The binder covers a broad surface of a 2'-5' RNA ligase family protein from Candidatus Bathyarchaeota archaeon, made up of β-strands and the loops and helices around them. The starting design has 66 residues, arranged as three helices and a C-terminal strand. All structures and effects on binding described here are inferred by computation rather than observed.

Target sequence: MPADMSGRIFHVQEILKTVDPRHVYHVPAYFHVTLKLVGWLDDQLKENLPVVLHLIERELQLFKAPMVIFHGVSYFPDVVYLKLHDPKGTIRSMNEVLVGKLGGLIRNFAFEGDSFMPHVTIATFKTKDVDPLLRMVGTMADTGLGSTVLSEVRIVEFRAHLAYGSPKEQIESLRPVQVIHLSEE

Starting design: MRNPTAAELAEEARKLIEKSDDPELFDFILERIEAGESEAFKQMNAARLLFRLGELAGNRPIDVPP

Here is the predicted structure of the unmutated complex.
């Protein structure tokens, strides 16, 4: 995430912290957009992993680095997130390619097609007392944070037990298996 | 093969909540997911929760973020 974008996100997080500092407010190195949940590293995926990694790299490196727009702060049942707008459809096309190419190789998850909604998680709830925070989030439903270019894709092992701790733990929670650099337009 | 329903994903997530580090919080989150009106959003959020809970139960989730 570029530094000026991270600064704008930090400003939003500081506002939310004034309402309830008990939640996890993620550090800039944690910010990401999920393209595809691949699955759990069971015996099938372990056997297929070299093919899966090669296929992901081969297909995704054909894309140019997408420009995306962050506009609107919203929430899911478990998190506060930034809405991502994908004006050229590149993020959606990346997801669709992976869904089509990986669907026969992984069995535990095949559900992102109709429900694919790219976003950036900025806070994760740690208490059940969420309503005051969500009322504040509602006042930012139309907040614009501008655009950026996403120039790399990572394949990671997500280590959830680290994702909600210290800044160092949050960085370590996204353990890279592979990094793919996208060409610019 | 069809995608699992939100109810199917929630049931699998519920099995893992007792192994988690905060079962009361995850029960609360799951209740909020199940209260949603859109099947598509319930599926997505239940899948996201299940992915997180799976790691806490000893699975190793693989993800593709940019």
């Amino acid at each position: 995430m570029p530094a000026d974008m991270s600064g704008r996100i930090f400003h939003v997080q500081e506002i939310l912290k004034t309402v309830d500092p008990r939640h996890v407010y993620h550090v800039p190195a944690y910010f990401h957009v999920t393209l595809k949940l691949v699955g759990w590293l069971d015996d099938q995926l372990k056997e297929n992993l070299p093919v899966v990694l090669h296929l992901i790299e081969r297909e995704l490196q054909l894309f140019k680095a997408p420009m995306v727009i962050f506009h609107g702060v919203s929430y899911f049942p478990d998190v506060v997130y930034l809405k991502l707008h994908d004006p050229k459809g590149t993020i959606r096309s990346m997801n669709e390619v992976l869904v089509g190419k990986l669907g026969g190789l992984i069995r535990n998850f095949a559900f992102e097609g109709d429900s694919f909604m790219p976003h950036v998680t900025i806070a994760t709830f740690k208490t059940k007392d969420v309503d005051p925070l969500l009322r504040m989030v509602g006042t930012m439903a139309d907040t614009g944070l501008g655009s950026t270019v996403l120039s790399e894709v990572r394949i990671v092992e997500f280590r959830a037990h680290l994702a909600y701790g210290s800044p160092k733990e949050q960085i370590e929670s996204l353990r890279p298996v592979q990094v793919i650099h996208l060409s610019e337009e | 093969m069809r995608n699992p329903t939100a109810a199917e994903l929630a049931e699998e997530a519920r099995k893992l909540i007792e192994k988690s580090d905060d079962p009361e919080l995850f029960d609360f989150i799951l209740e909020r997911i199940e209260a949603g009106e859109s099947e598509a959003f319930k599926q997505m959020n239940a899948a996201r929760l299940l992915f997180r809970l799976g790691e806490l139960a000893g699975n190793r989730p693989i993800d593709v973020p940019p």

Each trial makes one change to the template, meaning the best design so far, and is compared with it.

## Trial 1: R60K

For the R60K variant, binding is expected to be weaker than the template's. Binder R60, in the loop before the strand, forms a salt bridge with target E157. Lysine keeps the positive charge and the backbone hydrogen bond to target L41 but loses the bridge, which suggests that charge alone is insufficient.

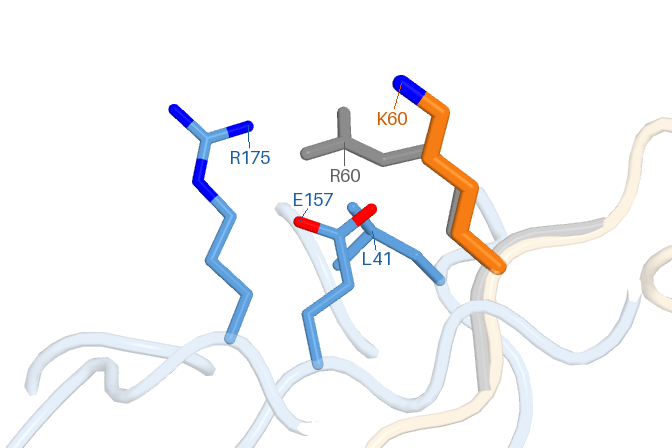
R60K near target L41, E157 and R175, with the old side chain gray, the new one orange and target residues blue. Each close-up shows one of several predicted models, with close polar atoms joined by dashes; the text goes by what most predictions agree on, which may be fewer bonds.

## Trial 2: F41Y

With F41Y, predicted binding improves. In the binder's third helix, phenylalanine packs against target M117, whereas tyrosine lies against target F76 and P77. Aromatic rings pair well with both, which may explain the gain; no hydrogen bond from the new hydroxyl to the target appears. F41Y is carried forward.

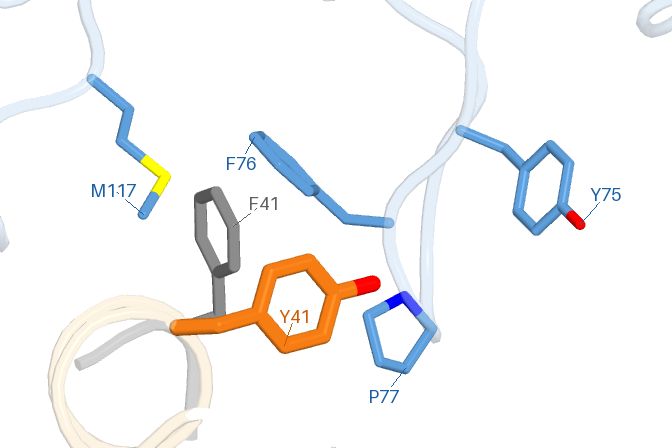
F41Y with target Y75, F76, P77 and M117.

## Trial 3: L25F

The predicted effect of L25F is that binding gets weaker. Leucine in the binder's second helix rests against target K126 and T127, and phenylalanine adds F125. Elsewhere, binder R52 loses its hydrogen bond to target Y164 and the strand loses some packing, but the local contacts do not explain the decline.

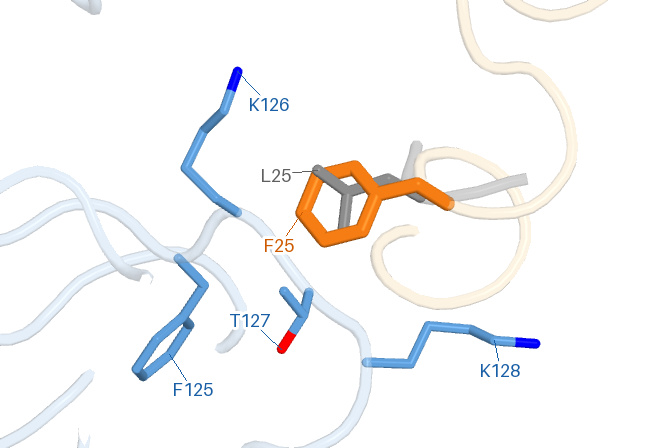
L25F beside target F125, K126, T127 and K128.

## Trial 4: E24W

The E24W variant is expected to bind far more weakly than the template. Binder E24, in the second helix, only grazes target K128, while tryptophan packs against it. Removing a negative charge near this lysine may be costly, although the contacts hardly account for so large a drop.

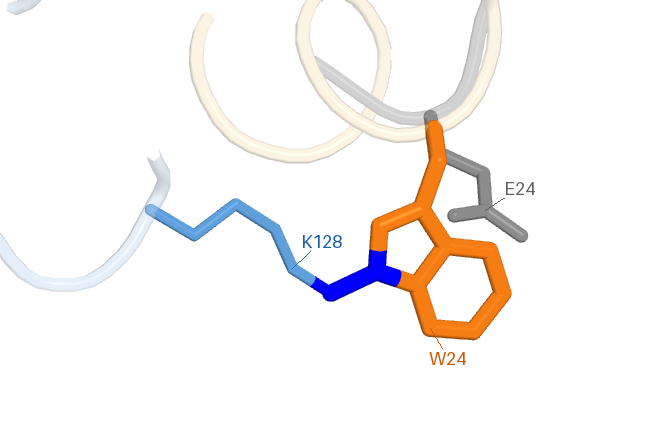
E24W next to target K128.

## Trial 5: F51L

When it comes to F51L, modelled binding gets much worse. Binder F51, in the third helix, fits among target L37, G39, F109 and F158. Leucine retains L37 and F158 and touches W40, but loses G39 and F109. A broad, flat ring seems to fill this hydrophobic patch better than a smaller aliphatic group.

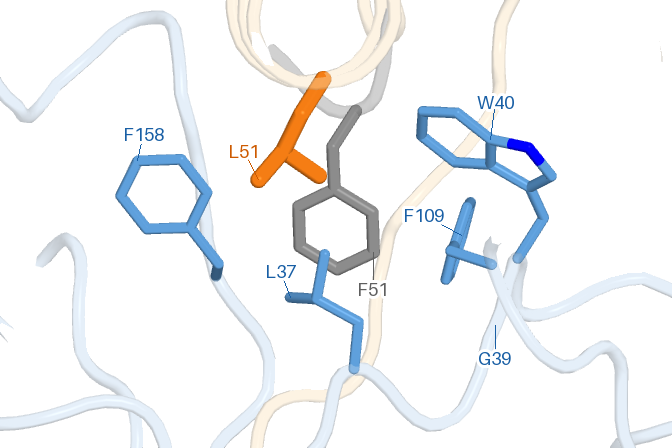
F51L among target L37, G39, W40, F109 and F158.

## Trial 6: R60Y

R60Y is predicted to weaken binding. The pose shifts, and tyrosine in the binder's loop packs against target V38, L41, L45, L49, I155 and V177. This hydrophobic contact apparently fails to repay the loss of arginine's salt bridge to target E157 and backbone bond to target L41.

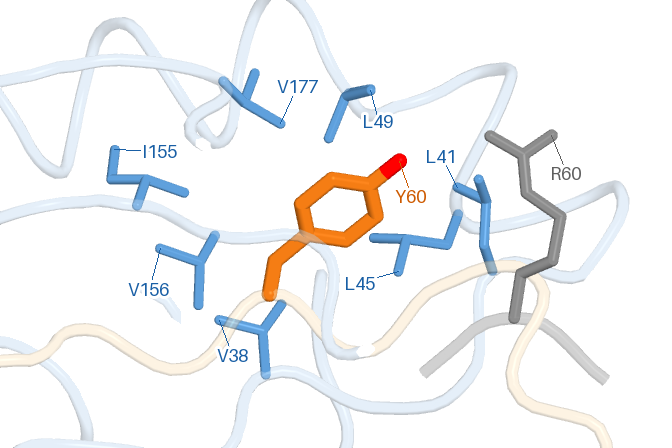
R60Y with target V38, L41, L45, L49, I155 and V177, the old binder laid onto the new pose.

## Trial 7: R60W

For R60W, expected binding is far weaker than the template's. Tryptophan in the binder's loop touches only target E157, with neither the salt bridge nor the backbone bond to target L41. Unlike tyrosine, it finds no hydrophobic partners, which may explain the larger penalty.

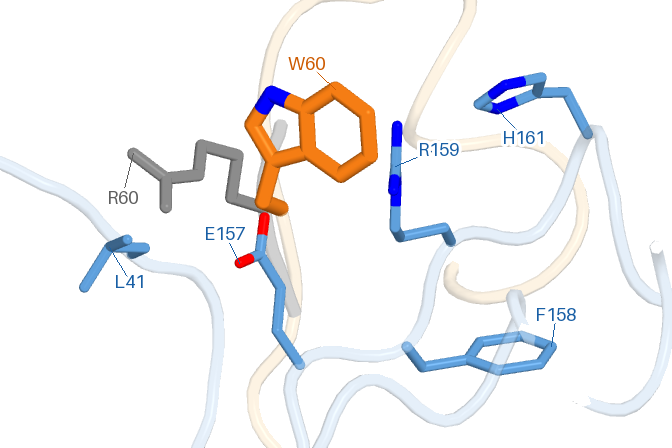
R60W near target L41, E157, F158, R159 and H161.

## Trial 8: N45W

With N45W, predicted binding falls sharply. Binder N45, in the third helix, sits against target F76 and P77. The variant cannot be placed reliably on the target, so its contacts are unknown; the bulky indole plausibly has no room here.

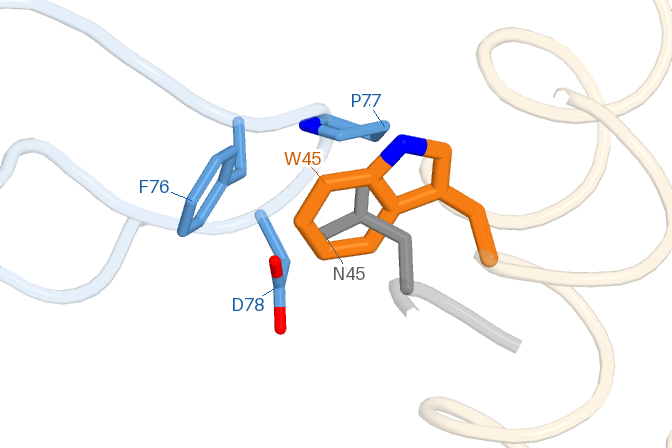
N45W with target F76, P77 and D78.

## Trial 9: F51M

The computed effect of F51M is that binding weakens. Methionine in the binder's third helix keeps only target L37, giving up G39, F109 and F158. This again points to a preference for the aromatic ring, though the contacts do not show why methionine fares better than leucine.

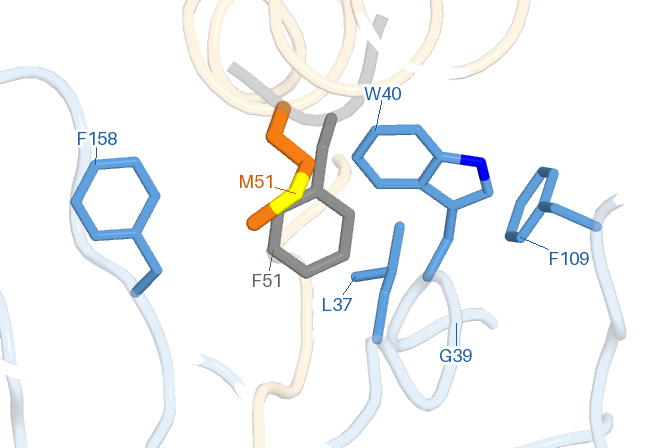
F51M among target L37, G39, W40, F109 and F158.

## Trial 10: R60E

R60E is expected to bind more weakly than the template. The change in the binder's loop replaces the salt bridge with like charges facing each other at target E157, and the backbone bond to target L41 disappears. Losing that bridge is common to the K, Y, W and E variants and is probably a shared cause.

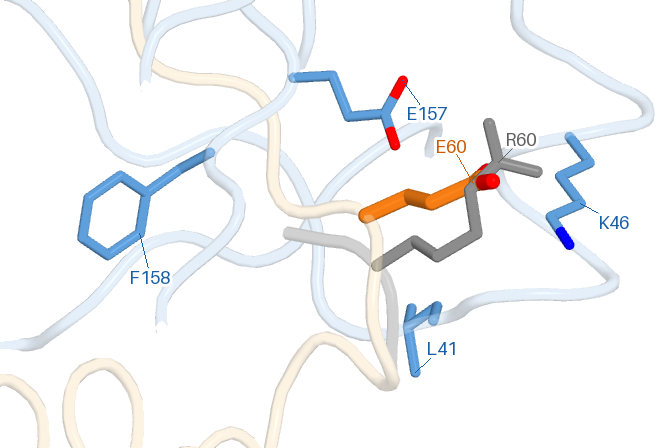
R60E near target L41, K46, E157 and F158.

## Trial 11: I29V

With I29V, computed binding worsens. Both side chains, in the binder's second helix, touch target P77 and D78, so the contacts offer no direct explanation. Valine is a carbon smaller and less suited to helices, and either could matter.

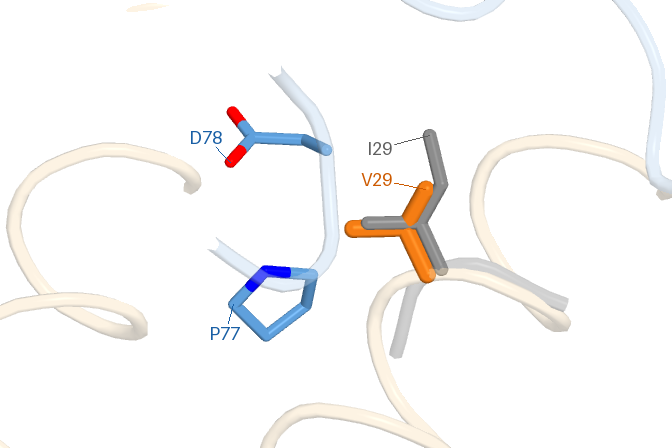
I29V beside target P77 and D78.

## Trial 12: P65L

P65L is predicted to strengthen binding. Proline in the binder's strand packs against target H32 and V156 and makes a backbone hydrogen bond with target R154. Leucine keeps these and also reaches target T34 and L174, so added nonpolar packing is a plausible cause. Meanwhile, binder R52 exchanges its hydrogen bond to target Y164 for a salt bridge with target D78. P65L joins F41Y in the template.

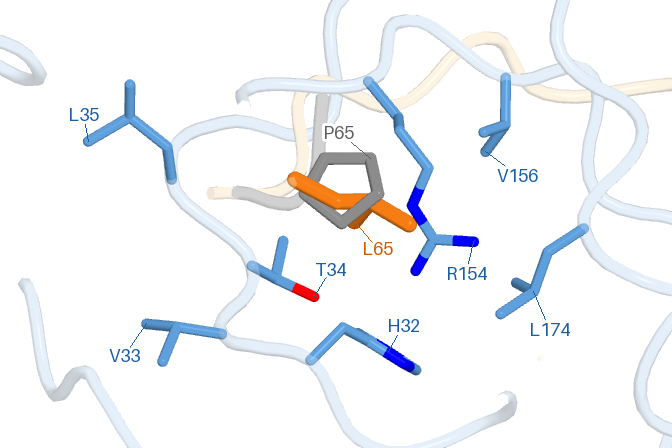
P65L with target H32, T34, R154, V156 and L174.

## Trial 13: D63R

For the D63R variant, expected binding is on par with the template's. Both residues in the binder's strand make a backbone hydrogen bond to target V156. Arginine adds packing against target L37 and F158, perhaps offset by binder E55 losing its contacts with target R159 and A160. The change is not retained.

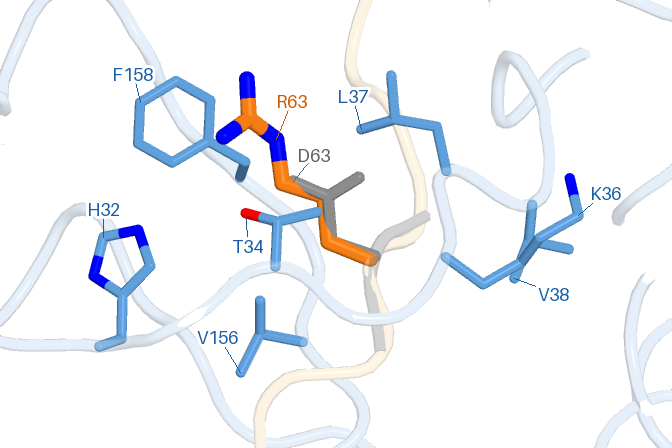
D63R near target T34, K36, L37, V156 and F158.

## Trial 14: L25F

When L25F is made on the template containing P65L, predicted binding stays about where it was. Phenylalanine in the binder's second helix again adds target F125 to K126 and T127. The extra contact brings no evident benefit in either background, and leucine stays.

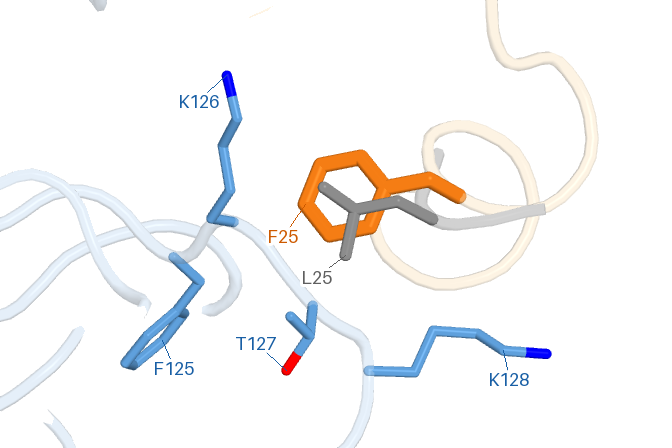
L25F on the P65L template, beside target F125, K126, T127 and K128.

## Trial 15: V64W

The predicted effect of V64W is that binding gets weaker. Valine in the binder's strand packs against target L35, I56 and L98. Tryptophan preserves the backbone bonds to target L35 and K36 but trades packing on L35 for K36, V38 and I155. Binder P66 loses its backbone bond to target V33, suggesting that the bulk disturbs the strand's end.

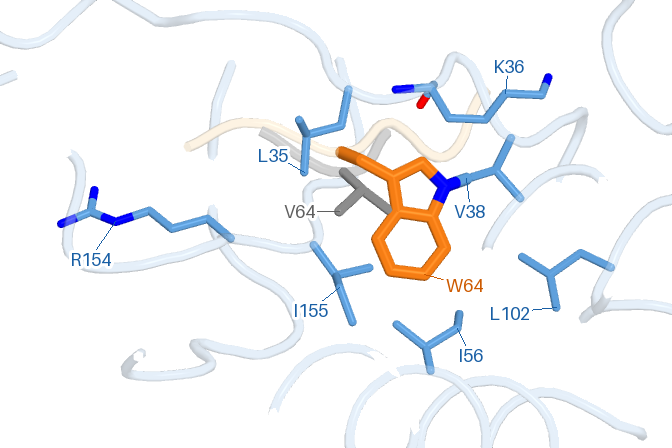
V64W among target L35, K36, V38, I56 and I155.

## Trial 16: M44R

M44R is expected to bind far more weakly than the template. Like methionine, arginine in the binder's third helix packs against target F76 and M117, and it adds a hydrogen bond to the backbone of target S115. That bond probably cannot offset placing a charge against a nonpolar surface.

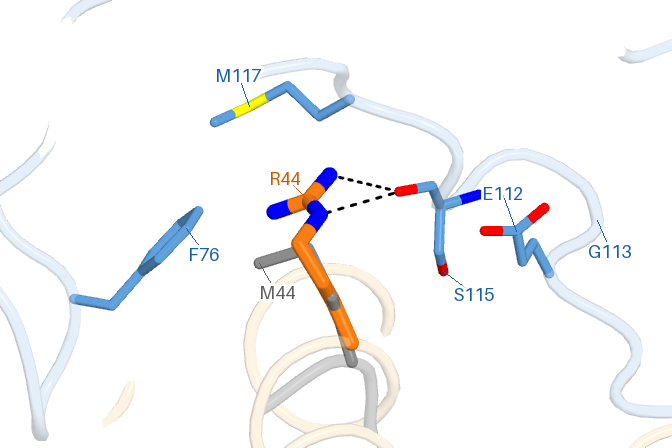
M44R with target F76, S115 and M117.

## Trial 17: E55D

With E55D, modelled binding declines. Aspartate in the binder's third helix keeps glutamate's hydrogen bonds to the backbone of target A160 and H161 and to the H161 side chain, but no longer touches target R159. Its shorter reach may be responsible.

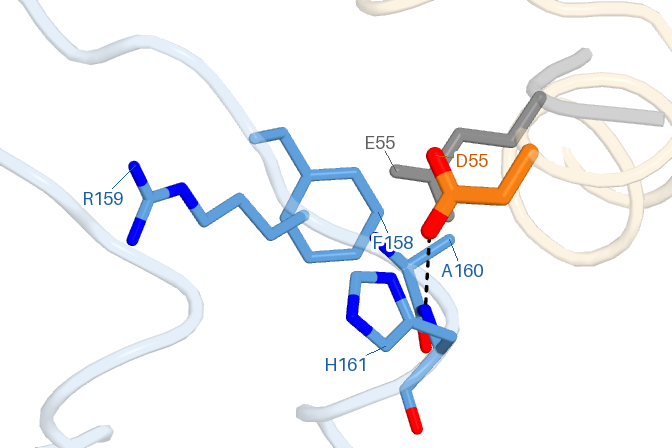
E55D near target F158, R159, A160 and H161.

## Trial 18: V64E

V64E is predicted to make binding much weaker. Glutamate in the binder's strand holds no consistent contact with the target, losing valine's packing and its backbone bonds to target L35 and K36. A carboxylate is costly to bury among hydrophobic residues, which probably dislodges this part of the strand.

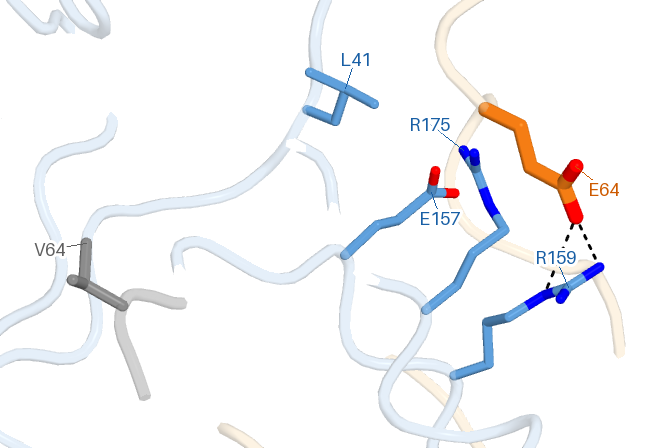
V64E with target L41, E157, R159 and R175, the old binder laid onto the new pose.

## Final design

The best design combines F41Y and P65L. It is predicted to bind far better than the starting design, and its interface is modelled with confidence.

Final sequence: MRNPTAAELAEEARKLIEKSDDPELFDFILERIEAGESEAYKQMNAARLLFRLGELAGNRPIDVLP

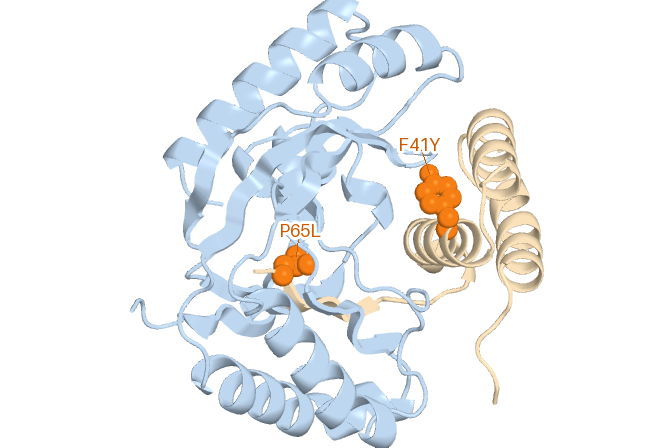
The final complex, with the target pale blue, the binder pale orange and the side chains changed by F41Y and P65L as orange spheres.

## What the target wants from a binder

The predictions favor a binder strand, residues 61 to 65, that pairs through its backbone with target L35 to G39 on one side and R154 to F158 on the other. They prefer a compact hydrophobic side chain at binder position 64, and leucine over proline at 65. Position 63 tolerates aspartate or arginine. Just before the strand, arginine at 60, bridging to target E157, is predicted to outperform every replacement tried.

In the binder's third helix, the models favor phenylalanine at 51 against target L37 and F158, and glutamate at 55 to reach target R159 to H161. The patch around target F76 and P77 is best served by binder Y41, a nonpolar M44 and a small N45. In the second helix, E24 and I29 are worth keeping, for less certain reasons.

The predictions argue against charge at binder positions 44 and 64, tryptophan at 24, 45, 60 and 64, and trimming the side chains at 29, 51 and 55. Touching more of the target does not by itself improve predicted binding, particularly when it costs an existing salt bridge or backbone hydrogen bond.